The starting design is an 86-residue helical minibinder, modelled against the C-terminal domain of a transcriptional regulatory protein from Eubacteriales.

Target: MRYYKNLSIDESNRTVKKEGQSIHLTAMEYQLFVTLLDHSGRVCSRNLLLSSAWHITTPIQTRTVDVHIAKLRKKLDLGQNDLKTVTRQGYALSG

Starting design: QMTEEDWIEDLESLYEFVKELIKSGDAKEFKEEFELDLDDLRDDARFFGRQVKKTKNPKIKEAYKKLRENFIKMAELYEKYLKENQ

Predicted structure:
Amino acid sequence: MRYYKNLSIDESNRTVKKEGQSIHLTAMEYQLFVTLLDHSGRVCSRNLLLSSAWHITTPIQTRTVDVHIAKLRKKLDLGQNDLKTVTRQGYALSG
Amino acid sequence: QMTEEDWIEDLESLYEFVKELIKSGDAKEFKEEFELDLDDLRDDARFFGRQVKKTKNPKIKEAYKKLRENFIKMAELYEKYLKENQ
């Protein structure tokens, strides 16, 4: 069981809850969030996020990652101070 | 361990999110939340169009087709925002 602010992450069944309430993430959204969490406090490049969450043969462009970040922020109720845009570098989950 | 079903779900979830973003009409968040410019949105739409031609699975093909259409609309919304706020 991992935690980020008021979120709990059960890696055994790949579920995320906010204060006990389940939040549905797609498999790729879940992997995107876990990648950010594994690198907490550090910038994850778009290429890192793409390679970690999407298979190289699954076709999104690197810049579509930005739309997925916006979706993830909304689903998890994370603001810019939580899931930060680091201009021209990528994204970071604050520690 | 990404399945075709996982991929379909992700594409459809993305489509629904972009659809709601277009419906809201608020492109201001593009500048504040996204590091995307107009060319990036158009490139994404063109990429999805190429995937329609390459993809044999009809559900994945339809998802790419819908995504292409929505990214075109999103680019139009963003272009309008930029013109109105220059």

The binder's first helix lies along the target, with Trp7 against target Met28, Asp10 hydrogen-bonded to target Thr26 and His68, and Leu14 and Phe17 over target Val67. Its third helix meets the target's stretch from Pro59 to Thr64. Every structure and outcome here is computed, and no affinity has been measured. Changes always refer to the binder, and each design is built from and compared with the current lead.

Q: What does D6Y/E9D/F47Y do to the starting design?

A: Predicted affinity falls sharply. In the first helix, Tyr6 adds contact with target Met28, but the shorter Asp9 loses target His24 and Thr26. In the third, Tyr47 keeps target Pro59 while giving up Ile60 and Gln61. The whole binder shifts, and no single change can be blamed.

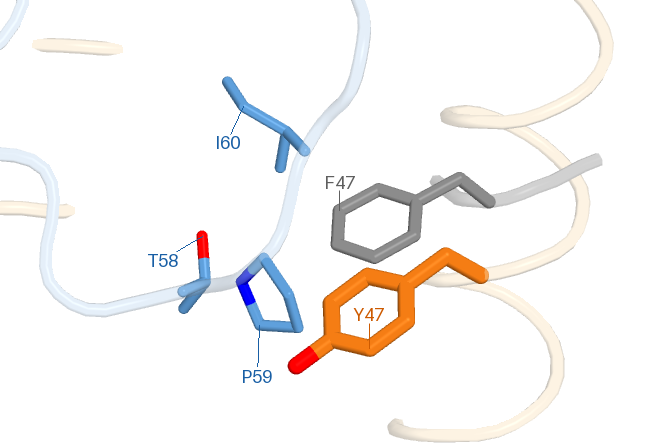
F47Y near target Thr58, Pro59 and Ile60, with the old binder laid onto the new pose, the old side chain gray, the new one orange and target residues blue. Here and below, any dashes link polar atoms that lie close in one sampled model; the description keeps to bonds found in a majority of the models.

Q: How does M2F/D44I fare?

A: It is predicted to bind more tightly and becomes the current lead. Near the binder's N-terminus, Phe2 keeps methionine's contacts with target Ala27 and Met28 and also reaches Gln31 and His55. In the third helix, Ile44 trades a hydrogen bond to target Thr64 for packing against Arg63 and Thr64. Either change may help by burying more nonpolar surface.

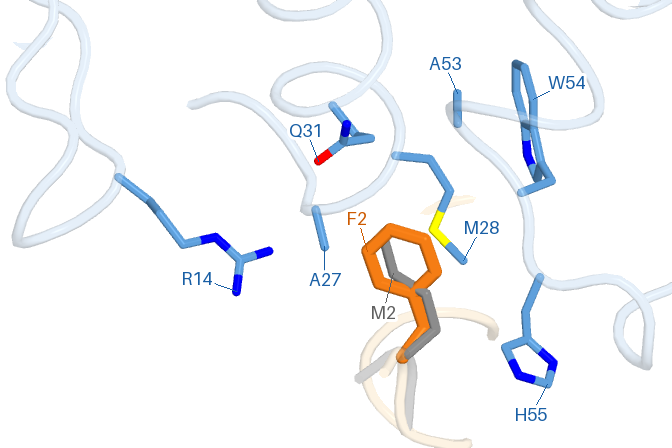
M2F beside target Ala27, Met28, Gln31 and His55.

Q: What about F34L, in the second helix?

A: Computed binding goes up, and Leu34 is carried forward. Phenylalanine rested on target Ala70, whereas leucine only grazes Asp66, Val67 and Ala70. Elsewhere, binder Phe2 gains target Trp54 as binder Trp7 loses it. The smaller side chain may let the helices settle better, but the contacts offer no clear explanation.

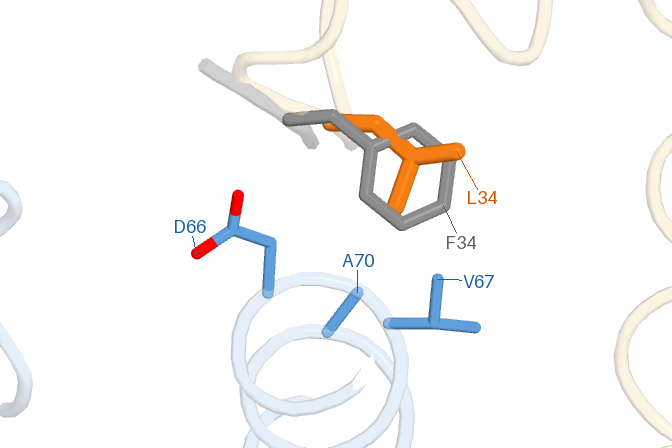
F34L near target Asp66, Val67 and Ala70.

Q: What happens with E9Q/D43S?

A: Predicted affinity decreases steeply. Gln9 preserves glutamate's contacts with target His24 and Thr26, and Ser43 in the third helix turns a faint touch on target Gln61 into a hydrogen bond. These contacts do not account for the drop, though the loss of two negative charges beside a fairly basic surface could matter.

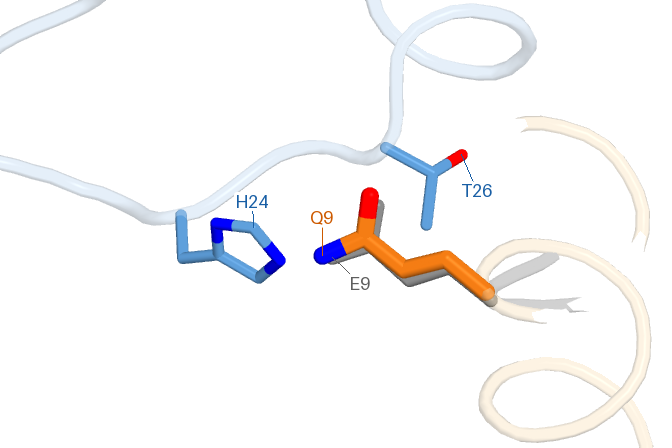
E9Q beside target His24 and Thr26.

Q: Where does S13D/E33D/K54R rank?

A: It ranks higher, and all three changes join the current lead. In the first helix, Ser13 had a hydrogen bond to target Lys71. Asp13 forms salt bridges with both Lys71 and Lys75, although it sits near the target's like-charged Glu29. Binder Asp33 remains at the fringe, and binder Arg54 makes no lasting target contact. Binder Glu35 also gains a salt bridge to target Arg73. This design alone cannot tell us which change matters.

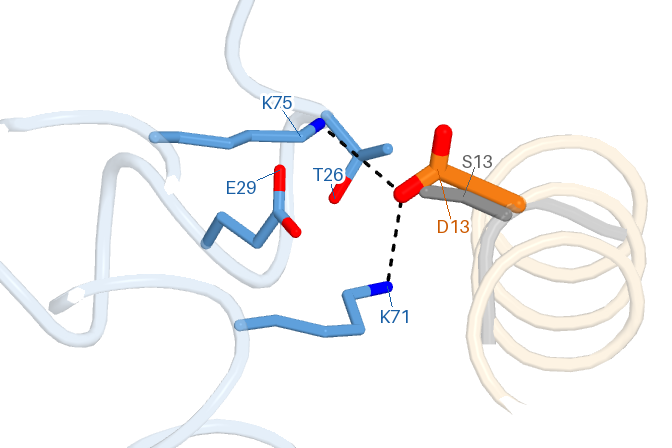
S13D among target Thr26, Glu29, Lys71 and Lys75.

Q: What does E9D do by itself?

A: Computed binding holds steady, so Glu9 stays. One carbon shorter, aspartate loses the hydrogen bond to target His24 and only brushes Thr26. That bond seems dispensable here, which suggests that the first design's drop involved D6Y or F47Y, albeit in a different background.

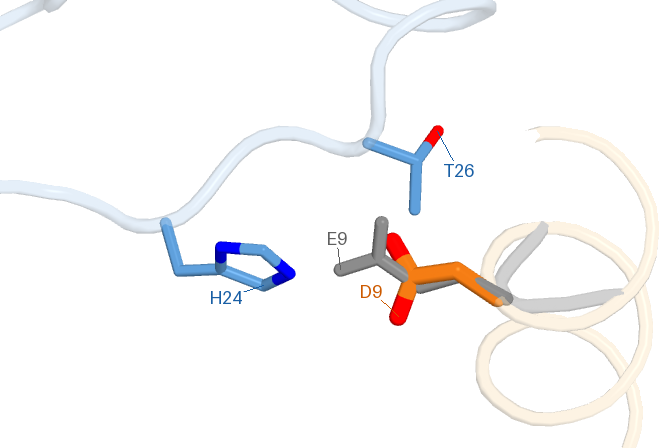
E9D near target His24 and Thr26.

Q: And F2L?

A: Predicted affinity is about the same, and the current lead keeps Phe2. Leucine gives up target Ala27 and Gln31 but still covers Met28, Trp54 and His55. A hydrophobic side chain on this patch appears to be enough, with or without a ring.

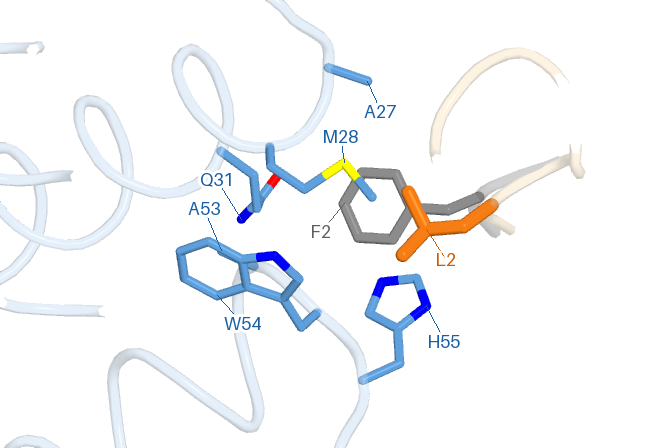
F2L against target Met28, Trp54 and His55.

Q: What comes of F17P/E35F/F48L?

A: The design is predicted to bind much more weakly, and it moves on the target. Pro17 loses phenylalanine's packing on target Val67, Ala70 and Lys71, and proline tends to disrupt helices. In the loop after the second helix, Phe35 touches target Ala70 but forfeits the salt bridge to Arg73 and hydrogen bonds to Gln80 and Thr85. Leu48 loses target Thr64. Any of these losses could contribute.

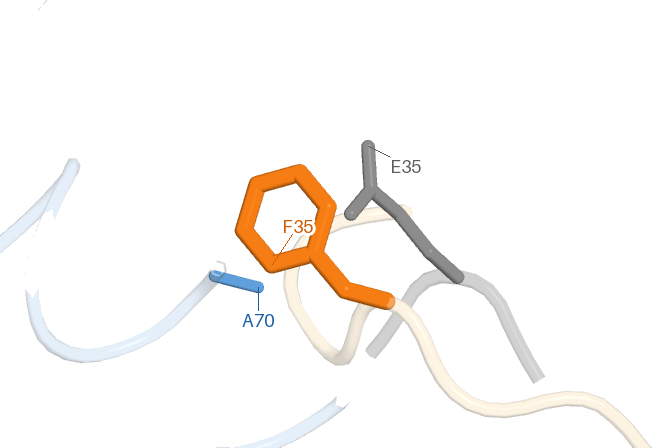
E35F near target Ala70, with the old binder laid onto the new pose.

Q: How does F2R compare?

A: Computed binding goes down. Arg2 retains target Met28 and His55 and hydrogen-bonds to the backbone of Ala53, but loses Ala27, Gln31 and Trp54. Since leucine was tolerated, the likely costs are the lost Trp54 contact and a charge placed on a largely nonpolar patch.

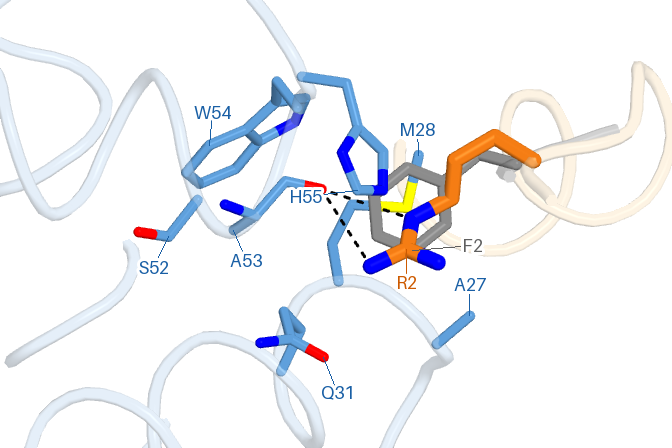
F2R near target Met28, Ala53, Trp54 and His55.

Q: What is the effect of L14N/D40R?

A: Predicted affinity falls a long way, and the binder sits differently. Polar Asn14 leaves target Val67 and His68 to hydrogen-bond with Lys71. In the third helix, Asp40 had a salt bridge to target Arg63, while Arg40, which would be expected to repel that residue, merely skims Pro59. A hydrophobic contact and a charge pair vanish together, so their costs cannot be separated.

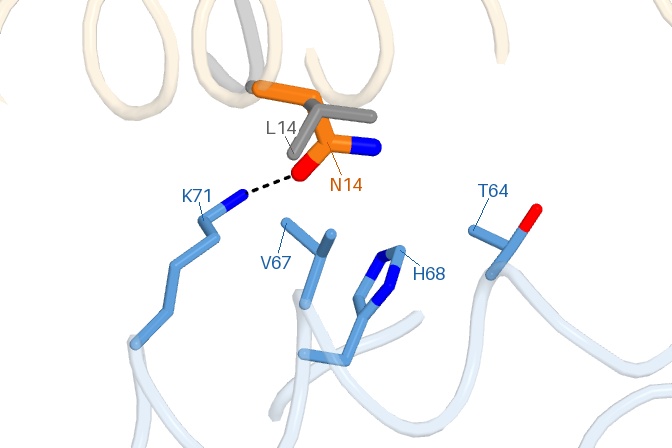
L14N near target Val67, His68 and Lys71.

Q: What about D13R/L36E/D40Q?

A: It ranks far lower, and no reliable binding arrangement emerges, so the new contacts are unknown. Arg13 puts a positive charge where aspartate paired with two target lysines. Glu36 replaces a loop leucine that lay against target Arg63 and Asp66, and Gln40 removes the charge that paired with Arg63. All three are plausible liabilities.

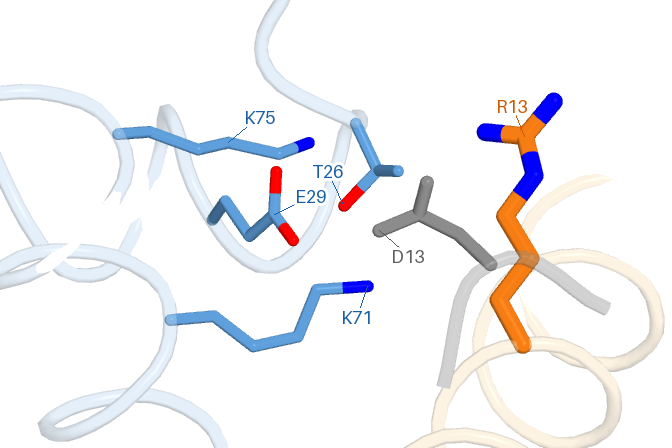
D13R with target Thr26, Glu29, Lys71 and Lys75.

Q: How does F2Y/D40G turn out?

A: Computed binding drops heavily as the binder repositions. Tyr2 gains a hydrogen bond to target Gln31 but loses Met28 and Trp54. Gly40 has no side chain to pair with target Arg63 and may also loosen its helix. Either change could be responsible.

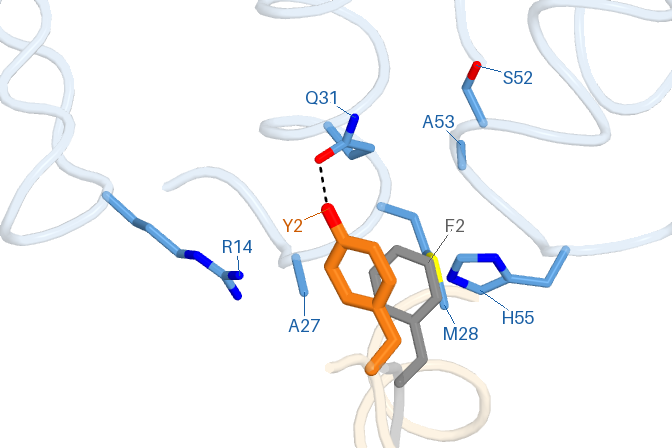
F2Y near target Ala27, Met28, Gln31 and His55.

Q: What follows from D40N/I44A?

A: There is a large decrease in predicted affinity, again with a shifted pose. Both positions leave target Arg63: Asn40 hydrogen-bonds to the backbone of Gln61, and Ala44 rests on Ile60. Asparagine is close to aspartate in shape, which hints that charge matters at position 40, but the smaller residue at 44 confounds the comparison.

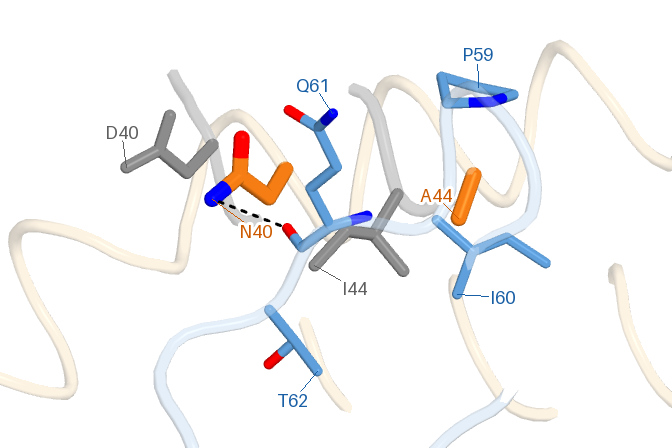
D40N/I44A near target Pro59, Ile60, Gln61 and Thr62, with the old binder laid onto the new pose.

Q: And F2Y/F17D/E35A?

A: Much weaker binding is predicted, with no placement trustworthy enough to read contacts from. Asp17 puts a charge where a ring covered target Val67 and Ala70, and Ala35 cannot form a salt bridge to target Arg73. These seem costlier than the added hydroxyl on Tyr2, but none is tested alone.

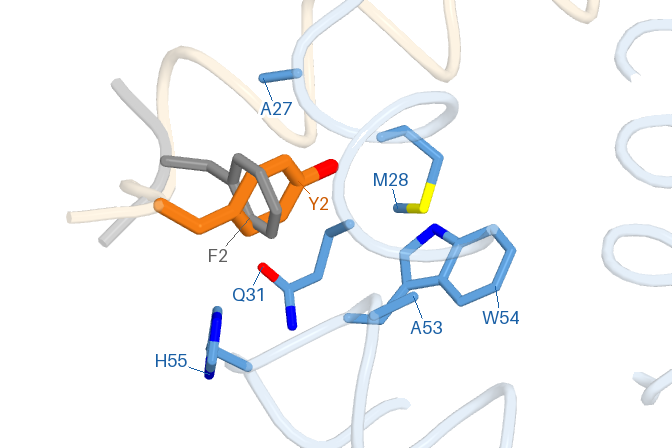
F2Y with target Ala27, Met28, Gln31, Trp54 and His55.

Q: What happens when D13S restores the original serine?

A: Predicted affinity is essentially unchanged, and Asp13 remains. Serine replaces the salt bridges to target Lys71 and Lys75 with a hydrogen bond to Lys71. Perhaps repulsion from target Glu29 offsets what the bridges offer. The earlier gain from S13D/E33D/K54R therefore cannot simply be credited to Asp13.

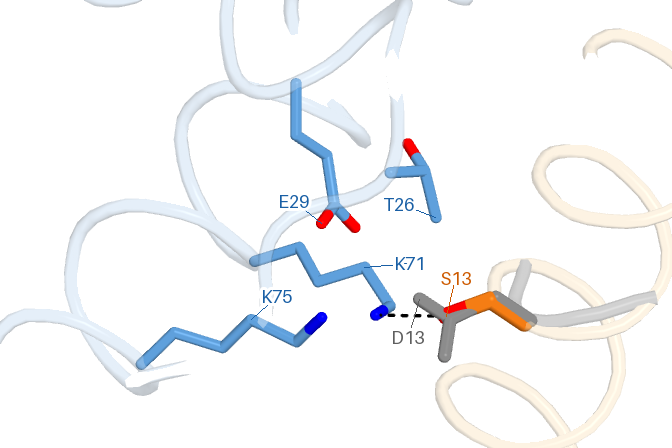
D13S among target Thr26, Glu29, Lys71 and Lys75.

Q: What does L14I do?

A: Computed binding goes down. Ile14 still meets target Val67 and His68 and adds Lys71, but binder Phe2, Phe47 and Phe48 lose target His55, Thr62 and Thr64, respectively. Isoleucine branches closer to the backbone than leucine, which may disturb how the helix seats.

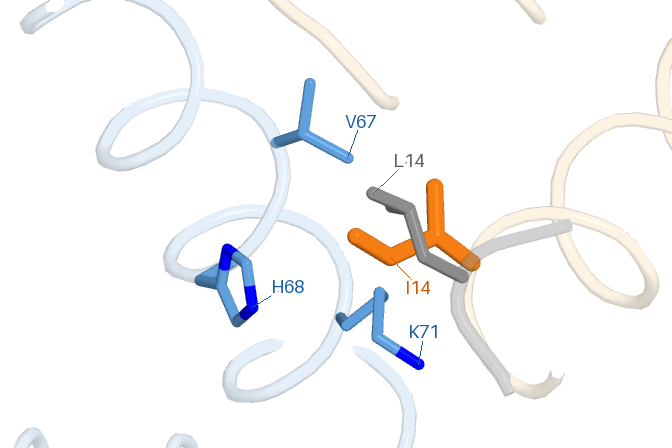
L14I against target Val67, His68 and Lys71.

The best design overall carries M2F/S13D/E33D/F34L/D44I/K54R. It ranks far above the start, and its interface is predicted with confidence.

Final design: QFTEEDWIEDLEDLYEFVKELIKSGDAKEFKEDLELDLDDLRDIARFFGRQVKRTKNPKIKEAYKKLRENFIKMAELYEKYLKENQ

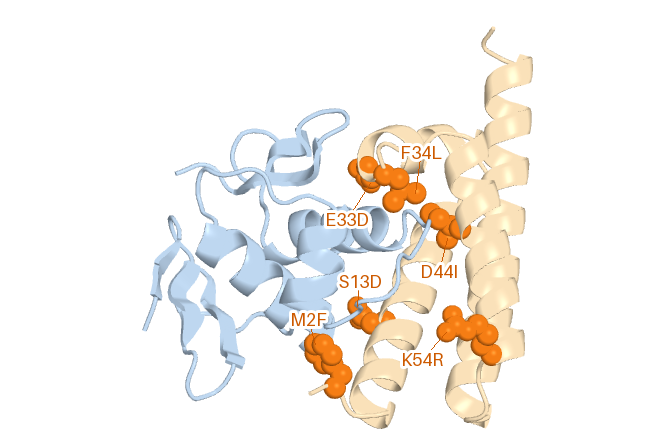
The final complex, with the target pale blue, the binder pale orange and side chains that differ from the start shown as orange spheres.

For this target, the predictions favor hydrophobic packing flanked by acidic side chains. Binder position 2 suits phenylalanine or leucine against target Met28, Trp54 and His55. Leu14 and Phe17 cover the area around target Val67, with leucine preferred to isoleucine at 14 and to phenylalanine at nearby 34. Binder Ile44, Phe47 and Phe48 pack along the target's stretch from Ile60 to Thr64. Binder Trp7 and Asp10 stay in the interface but were never varied.

The predictions also favor keeping binder Asp40 opposite target Arg63 and binder Glu35 opposite Arg73, though both were only changed alongside other residues. There is more freedom at position 9, which accepts glutamate or aspartate, and at 13, which accepts aspartate or serine. They argue against arginine at 2 and, less directly, against positive charges facing the target's lysines and arginines, polar residues at 14 or 17, and proline or glycine in the contacting helices.